Supplementary Note: Residue replacements in a nanobody directed at an archaeal glycine cleavage system H protein

The target is a probable glycine cleavage system H protein from Archaea, shown here possibly as a single domain. H proteins carry reaction intermediates between the enzymes of glycine breakdown on a lipoyl arm. The binder is a nanobody of 123 residues. Both chains are numbered sequentially, so binder positions do not follow antibody numbering schemes.

Target sequence: MTYEVRDNLLYTKEHEWAEIIDGEAKIGITDYAQKSLGDITYLEISVEVGDEVERGQVLGVVESVKATSDIYAPLSGKVIEINQEVIDSPEIINEDPYGKGWILRLEIKDEEEKNKLLSPKEYSDIIKED

Starting binder sequence: QVQLQESGGGLVQAGSSLRLACAATGSIFSKYSMGWYRQAPGKQRGMVAIIYSGGITRYADSVKGRFTISRDNAKNTVYLQMNSLKPEDTATYYCHAREEISLAGLRESPDYWGQGTQVTVSS

Structure prediction before any mutation:
């Protein structure tokens, strides 16, 4: 099975991606994650716009017909936007995990935390080993 | 393996409350999402409430505001507090456990079902 890894993103071991632009991060789950889950039936986000989150904090839960998993914050920051469209229609994540399937956006609190994230090559190596 | 044992069902009048309990034995409870499903005669089994290992809860629209799911990890037990019961809540209620897994690999979350407990709400 072939998995897409985008070159403009940073990643976590928990299969989240972060697109970092101008002190903000857009966050979702990877193509590997959505293929591993299968058809996603439920997404809930447990934080609200304006909340401060810490790197590694649970942001929500994603559930498919075959699996249930938490979604973790890749970076510390303030929640500035939550994608209601994917909450209402979680299958968008299966269709376009890196585009319309984004989940939330953060205002980054600590720019140095991006050094703890995985490059596209490092992430590609992790998903091959699994 | 995980074994699930429900209790607390019964016959009650509309407007009454009941508290269901589901005791889990076997594998470590804290890695599981726990839930309640119900099935009335001639109907498909449907989700009532789920509590995920991280504490997030989910409810069917028909029970929101009336039912509360909670868990006690020290006792390996999940509860369903059912308030303002209606005749349409009459069903067999099943406890469900699903192991939450890392998103690594192409594997499924194992799941387990209890035997069910009957809740009957008379008008």
């Amino acid at each position: 099975m072939t998995y897409e890894v985008r070159d403009n993103l940073l990643y976590t071991k928990e299969h989240e991606w972060a697109e970092i632009i101008d002190g903000e991060a857009k966050i979702g789950i990877t193509d590997y994650a959505q293929k591993s889950l299968g058809d996603i039936t439920y997404l809930e986000i447990s934080v609200e716009v304006g909340d401060e989150v810490e790197r590694g904090q649970v942001l929500g839960v994603v559930e498919s017909v075959k699996a249930t998993s938490d979604i973790y914050a890749p970076l510390s920051g303030k929640v500035i936007e939550i994608n209601q469209e994917v909450i209402d229609s979680p299958e968008i994540i299966n269709e376009d995990p890196y585009g319309k399937g984004w989940i939330l956006r953060l205002e980054i609190k600590d720019e140095e935390e991006k050094n703890k994230l995985l490059s596209p090559k490092e992430y590609s190596d992790i998903i091959k080993e699994d | 393996q995980v074994q699930l044992q429900e209790s607390g069902g019964g016959l009650v009048q509309a407007g009454s409350s009941l508290r269901l309990a589901c005791a889990a034995t076997g594998s470590i409870f804290s890695k599981y999402s726990m839930g309640w499903y119900r099935q009335a005669p001639g109907k498909q089994r449907g989700m009532v409430a789920i509590i995920y290992s991280g504490g997030i809860t989910r409810y069917a629209d028909s029970v929101k505001g009336r039912f509360t799911i909670s868990r006690d990890n020290a006792k390996n037990t999940v509860y369903l507090q059912m308030n303002s019961l209606k005749p349409e809540d009459t069903a067999t209620y099943y406890c469900h456990a699903r192991e939450e897994i890392s998103l690594a690999g192409l594997r499924e979350s194992p799941d387990y079902w209890g035997q069910g407990t009957q809740v009957t709400v008379s008008s």

All structures and binding outcomes described here are computed; none is measured.

The modelled site centres on target strand residues 60 to 64 and 67 to 70, with V65 and K66 in the loop between them. Y42, E44 and S46 lie to one side, and H15, Y32, A33, S36 and L37 to the other. In the starting binder, CDR2 supplies Y52, I56 and R58. Y52 and R58 both reach target E63, while I56 rests against E44, S46, G60 and V61. CDR3 supplies the rest: R98 also pairs with E63, I101 and S109 form backbone hydrogen bonds along the target strand and loop, and L103 sits among H15, A33, L37 and S69.

Each trial makes two replacements in the baseline, the best design so far. They are carried forward only if predicted binding improves.

1. Binding after Y52R and L103I is predicted to be weaker, so the baseline stays. Binder Y52 packs against target Y42, V61 and T68 and hydrogen-bonds to E63; L103 fills a space beside H15, A33, L37 and S69. The model does not settle on a placement for the variant, so its new contacts cannot be read. One inference is that arginine, lacking an aromatic ring, is a poor substitute for Y52, but the trial does not separate the two replacements.

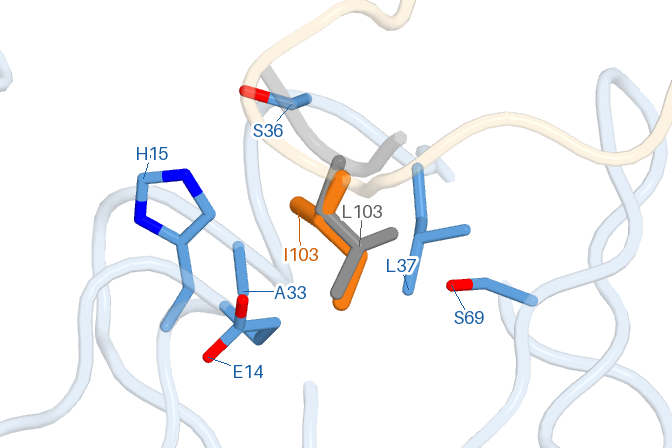
Close-up of L103I near target residues H15, A33, L37 and S69, with the old side chain gray, the new one orange and the target's residues blue. In every panel, a dashed line is a polar contact in that particular model; the description keeps to bonds found in a majority of the models.

2. The R58D, R98N variant is predicted to be a weaker binder than the baseline, which is retained. In the baseline, both arginines form salt bridges with target E63. R58 also packs on Y42, and the R98 side chain hydrogen-bonds to T68 and to the backbone of S64 and V65. No reliable arrangement emerges for the variant. The likely reason is charge: E63 loses both positive partners at once, and D58 places a negative group near it.

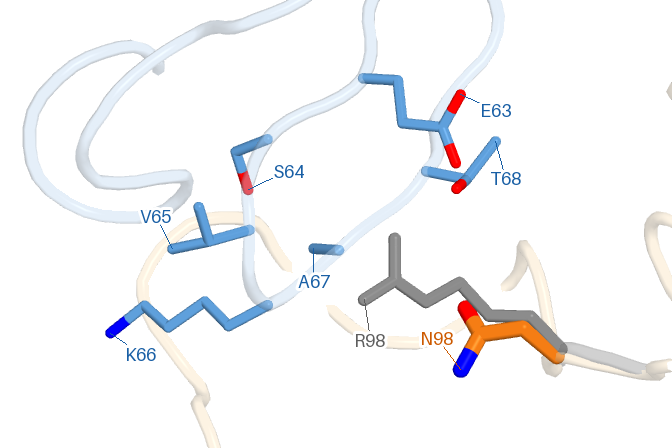
Close-up of R98N, laid onto the earlier design's pose, with target residues E63, S64, V65, K66, A67 and T68.

3. Were the binder to take on Y52K and E108S, the predicted result would be a loss of binding, and the baseline is unchanged. Y52 gives up its ring, which lies against target Y42, V61 and T68, and its hydrogen bond to E63. E108, in CDR3, gives up an acidic side chain that packs on K66. The variant's placement is uncertain. Lysine could in principle attract E63, so the loss of aromatic packing is a plausible cause, though E108S may contribute.

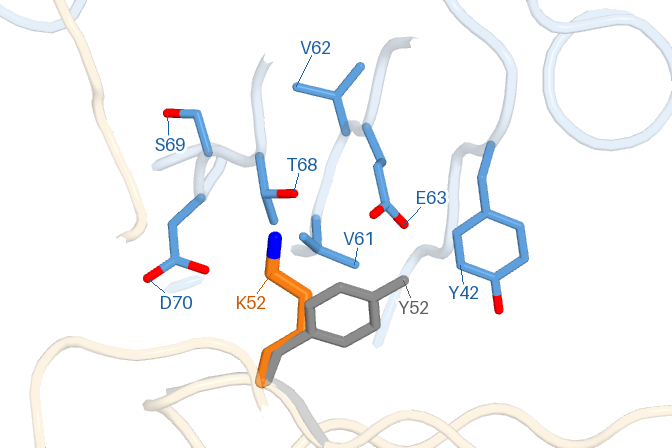
Close-up of Y52K, laid onto the earlier design's pose, with target residues including Y42, V61, E63 and T68.

4. In the R58Y, R98Y variant, the binder's hold on the target is predicted to be weaker, and neither replacement is kept. Both positions again start as arginines paired with target E63, with R98 also lying along K66 and A67. Tyrosine can pack and hydrogen-bond but carries no positive charge, which probably leaves E63 poorly matched. The model offers no dependable pose from which to read substitute contacts.

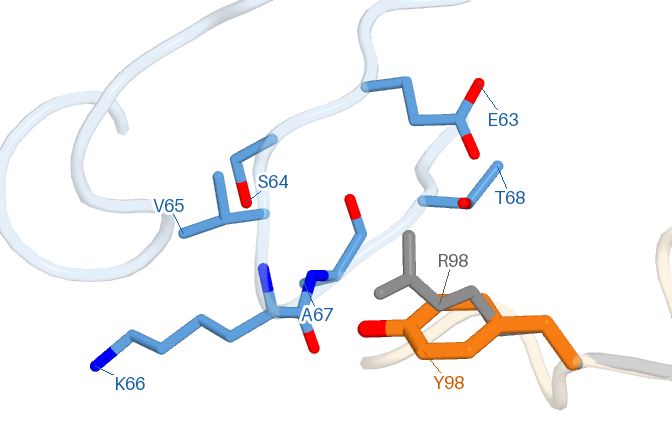
Close-up of R98Y, laid onto the earlier design's pose, with target residues E63, S64, V65, K66, A67 and T68.

5. Against the target, the G105Y, E108D variant is predicted to perform about on par with the baseline, which is kept. G105 loses its backbone hydrogen bonds to target Y32 and S36, and Y105 finds no lasting contact. D108 still packs on K66, as E108 does, perhaps because it keeps the negative charge. Nearby, L106 now packs on Y32, while L103 gives up H15 and A33 and I56 gives up V61. These mixed changes do not show why the prediction holds level.

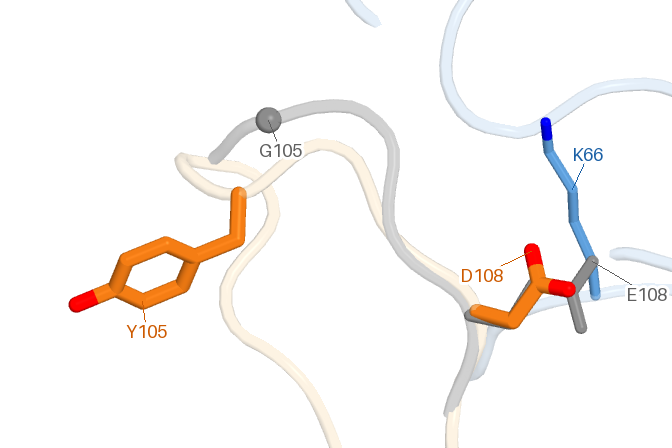
Close-up of G105Y and E108D beside target K66, with the old binder laid onto the new pose.

6. Binding after L106V and D111E is predicted to be stronger, and this variant becomes the baseline. L106 only grazes target M1, Y3, K35 and S36, and V106 merely brushes K66; residue 111 touches nothing before or after. The visible changes are in neighbours. L103 gains I29 but leaves A33 and L37, A104 now packs on H15 and Y32, and G105 loses its hydrogen bond to Y32. The smaller valine may let the loop resettle, but the contacts do not fully explain the gain.

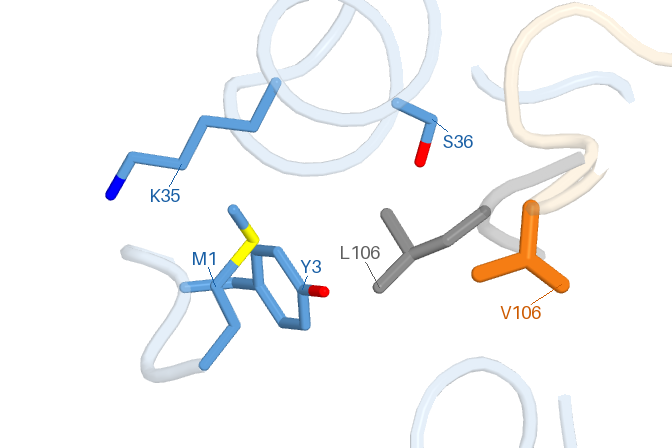
Close-up of L106V with target residues M1, Y3, K35 and S36.

7. The R58Y, G105A variant is predicted to be a much weaker binder than the baseline, which stays. R58 packs on target Y42 and pairs with E63; G105 now lies only lightly against S36. The model cannot place the variant with confidence. Loss of the positive charge facing E63 is a reasonable inference, but the added methyl group at position 105 could also matter.

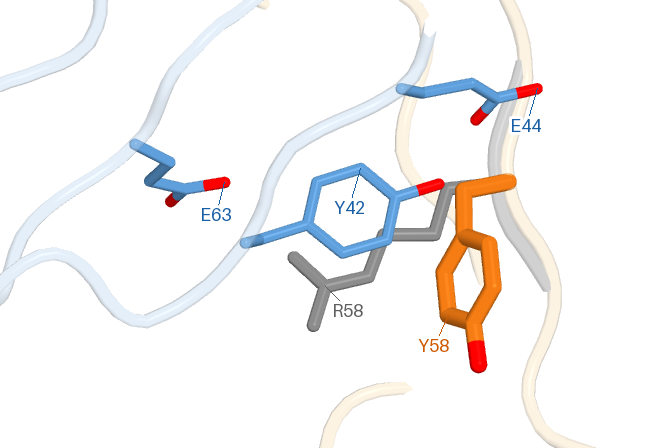
Close-up of R58Y, laid onto the earlier design's pose, with target residues Y42, E44 and E63.

8. Were the binder to take on R98Y and E100L, the predicted result would be a large loss of binding, so the baseline holds. R98 contacts E63, K66, A67 and T68 and hydrogen-bonds to the backbone of S64, V65 and K66. E100 packs on T68, with its negative charge close to that of target D70. Removing that like charge might be expected to help, yet the pair fares badly. Tyrosine's lack of charge at position 98 may outweigh any such benefit; the variant's pose is too uncertain to tell.

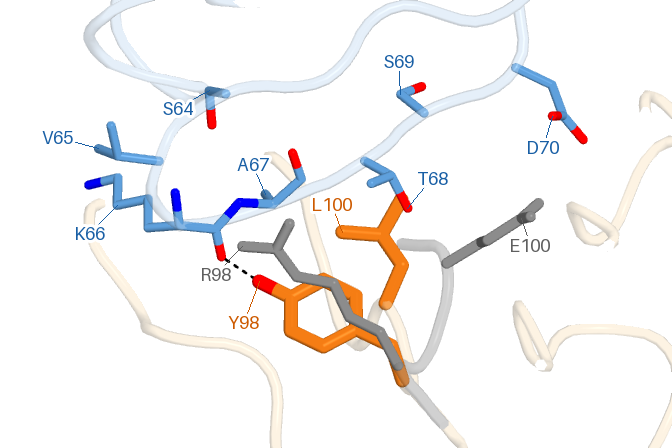
Close-up of R98Y and E100L with target residues S64, V65, K66, A67, T68, S69 and D70.

9. In the R98W, S102Y variant, the binder's hold on the target is predicted to be far weaker, and the baseline is unchanged. W98 replaces a charged, many-contact arginine with a large, mostly nonpolar ring system. S102 makes only slight contact with target S69, and tyrosine is much larger. Poor polar matching at position 98 and crowding at 102 are both possible, and no trustworthy pose distinguishes them.

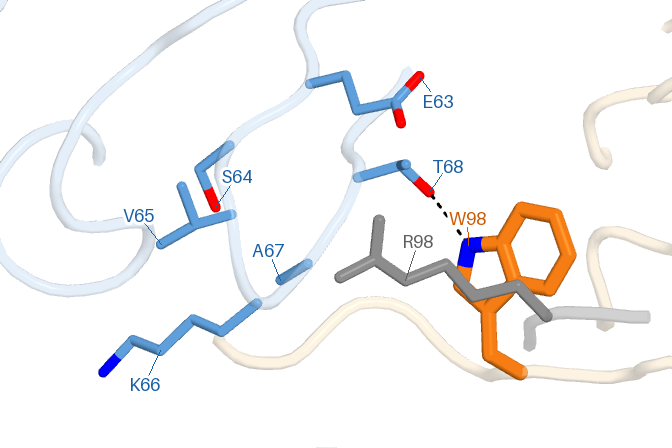
Close-up of R98W with target residues E63, S64, V65, K66, A67 and T68.

10. Against the target, the I56A, L103Y variant is predicted to perform worse than the baseline, which remains in place. I56 covers target E44, S46, G60 and V61, and alanine offers much less surface for that. L103 packs on H15, E16, I29 and S69, where tyrosine is bulkier and more polar. Reduced nonpolar packing is a plausible reason, but the variant has no well-defined pose and the two effects stay entangled.

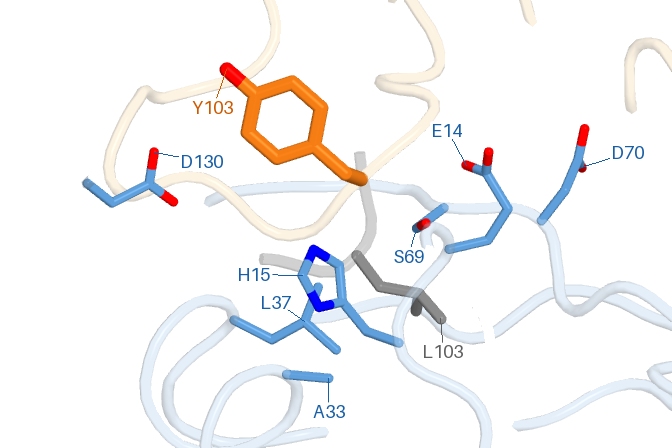
Close-up of L103Y with target residues including H15, A33, L37, S69 and D70.

11. Binding after Y52R and A104Y is predicted to be far weaker, and the baseline carries on. Y52 again loses its ring against Y42, V61 and T68 and its link to E63. A104 is a small residue resting on target H15 and Y32, and a tyrosine there needs considerably more room. Size may therefore be a problem at 104 alongside the lost ring at 52, though the uncertain pose leaves this open.

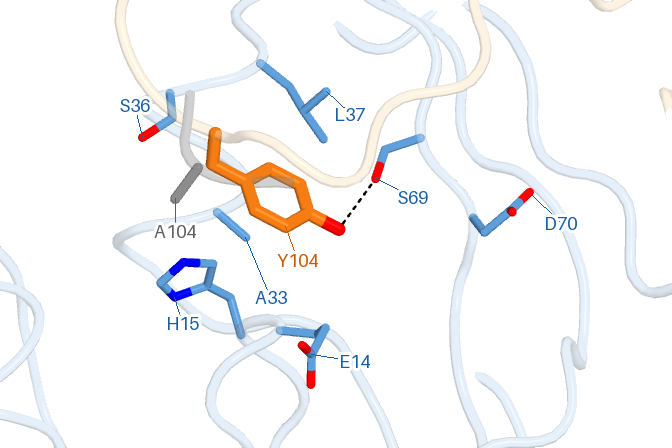
Close-up of A104Y with target residues including H15, A33, S36, L37 and S69.

12. The Y52F, R98Y variant is predicted to be a much weaker binder than the baseline, so neither replacement advances. F52 retains an aromatic ring but lacks the hydroxyl needed for the hydrogen bond to target E63. Y98 removes the salt bridge to that same residue. The likely common factor is that E63 loses two polar partners together. No dependable contacts are available for the variant.

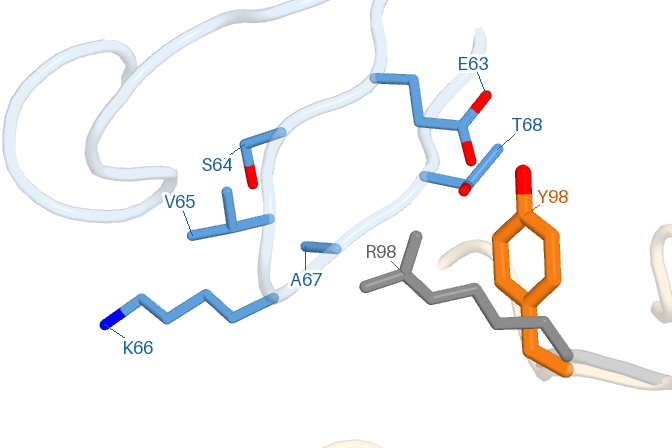
Close-up of R98Y, laid onto the earlier design's pose, with target residues E63, S64, V65, K66, A67 and T68.

13. Were the binder to take on Y52D and R98S, the predicted result would be a large loss of binding, and the baseline stands. D52 puts a negative charge where Y52 meets target E63, while S98 is too short to replace arginine's spread of contacts from E63 to T68. Repulsion at E63, with its positive partner at 98 gone, is a plausible reason. The model again leaves the variant's position unresolved.

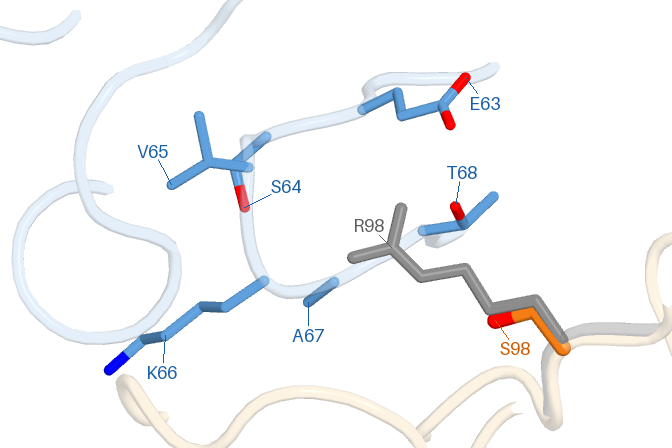
Close-up of R98S, laid onto the earlier design's pose, with target residues E63, S64, V65, K66, A67 and T68.

14. In the R98E, I101Q variant, the binder's hold on the target is predicted to be about the same, so the baseline is kept. E98 loses the salt bridge with E63 and keeps only the hydrogen bond to T68. Q101 preserves its predecessor's packing on A67 and its backbone hydrogen bonds to T68 and S69. V106 gains S36 and L37, Y52 shifts from Y42 towards E63, and E108 leaves K66. Given the charge reversal, the contacts do not account for so even a result.

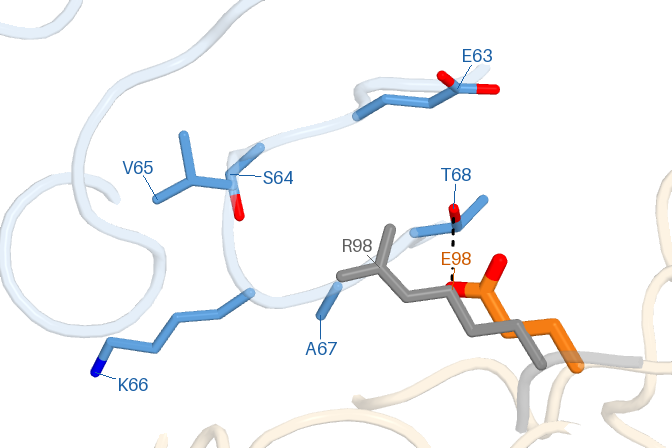
Close-up of R98E with target residues E63, S64, V65, K66, A67 and T68.

15. Against the target, the E100T, I101V variant is predicted to perform far better than the baseline and takes its place. E100 packs on T68 with its charge near D70; T100 is neutral and packs on S69. V101 gives up packing on A67 but keeps the backbone hydrogen bonds to T68 and S69. Y52 also gains packing on E63. Relief of the like charge near D70 is a plausible reason, although I101V is not tested separately.

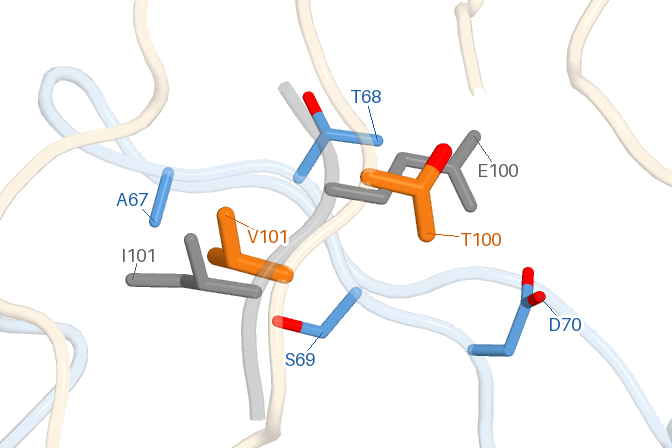
Close-up of E100T and I101V with target residues A67, T68, S69 and D70.

16. Binding after I56L and V106F is predicted to be stronger, and both replacements enter the baseline. L56 stays on E44, S46 and V61 but leaves G60. V106 has no lasting target contact, whereas F106 packs on Y3, Y32, K35 and S36 and adds a backbone hydrogen bond to S36. S53 gains a hydrogen bond to D70, and G105 regains one to Y32. The larger aromatic side chain may help by covering more surface, but the gain cannot be assigned to it alone.

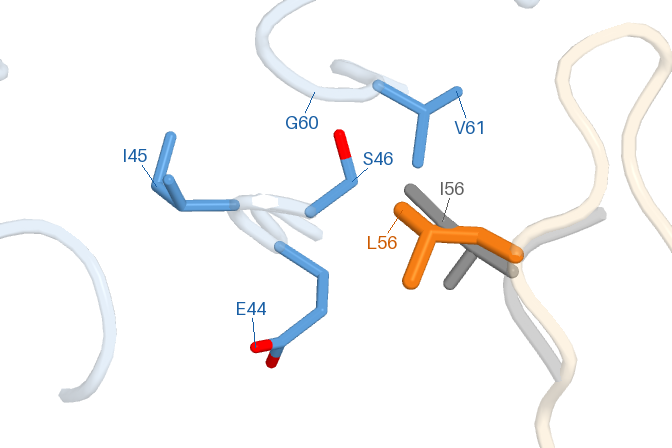
Close-up of I56L with target residues E44, I45, S46, G60 and V61.

17. The G105N, F106V variant is predicted to be a weaker binder than the baseline, which is retained. N105 loses the backbone hydrogen bonds to target Y32 and S36. V106 packs on S36 and L37 but abandons Y3, Y32 and K35. S53 also loses D70, and L56 loses V61. Less contact around Y32 is a plausible reason, with the share of each replacement unknown from this trial.

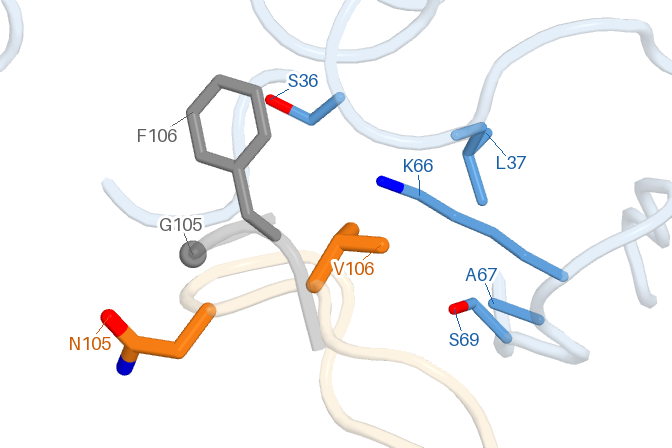
Close-up of G105N and F106V with target residues S36, L37, K66, A67 and S69, and the old binder laid onto the new pose.

18. Were the binder to take on S33A and F106V, the predicted result would be no clear change in binding, and the baseline remains. A33, in CDR1, only skims T68, where S33 has no steady contact. V106 loses everything F106 held, and G105 loses its hydrogen bond to Y32. The contacts alone would suggest a cost, so they do not explain the level result. Set beside trial 17, it points towards G105N as the more harmful replacement there, unless S33A compensates here.

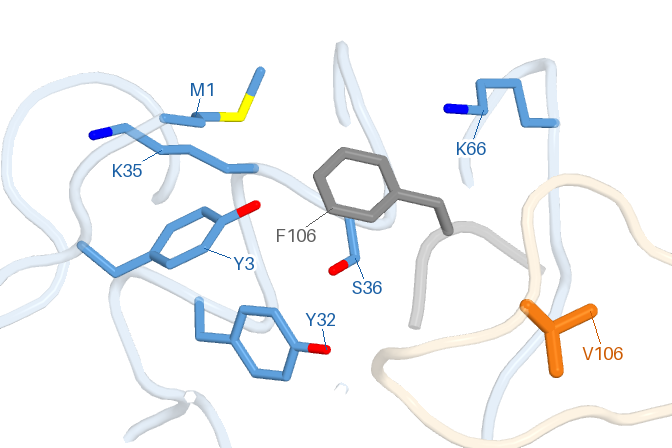
Close-up of F106V with target residues M1, Y3, Y32, K35, S36 and K66.

The best predicted design is therefore the variant from trial 16. It differs from the start by I56L, E100T, I101V, L106F and D111E, and its computed interface is confident.

Final binder sequence: QVQLQESGGGLVQAGSSLRLACAATGSIFSKYSMGWYRQAPGKQRGMVAIIYSGGLTRYADSVKGRFTISRDNAKNTVYLQMNSLKPEDTATYYCHARETVSLAGFRESPEYWGQGTQVTVSS

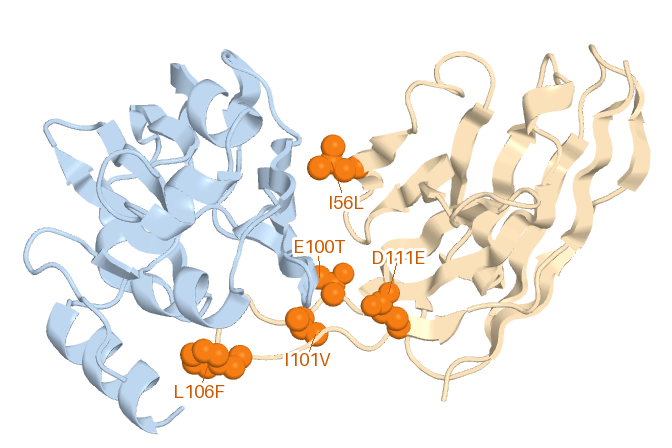
The whole final complex, with the target pale blue, the binder pale orange and the side chains that differ from the start shown as orange spheres.

What this target wants from a binder, according to these predictions, is first a polar, positively charged match for E63. They favor arginine at binder positions 58 and 98 and tyrosine at 52, which combines a ring for Y42, V61 and T68 with a hydroxyl for E63. Replacements at 52 and 58 lose in every trial, always alongside a second change. Position 98 is less absolute: asparagine, serine, tyrosine and tryptophan accompany losses, yet glutamate paired with I101Q holds level.

Next to D70, the predictions favor a small, neutral, polar residue such as T100 over an acid. At 101, isoleucine, glutamine and valine all keep the backbone hydrogen bonds to the target strand, so the side chain seems less critical. Position 56 suits a branched nonpolar residue, leucine or isoleucine, against E44, S46 and V61; alanine appears only in a losing pair. Leucine is favored at 103 beside H15, I29 and S69, and a small residue at 104.

Glycine is the safest choice at 105, although tyrosine is tolerated in one pairing. F106 makes broad contact with Y3, Y32, K35 and S36, but valine performs similarly in one trial, so its value remains uncertain. An acid at 108 suits K66. The predictions advise most clearly against stripping E63 of several partners at once, adding negative charge near E63 or D70 without good reason, and forcing bulk into the tight part of CDR3 at 102 to 104. Because replacements come in pairs, each of these lessons is a preference still to be tested singly.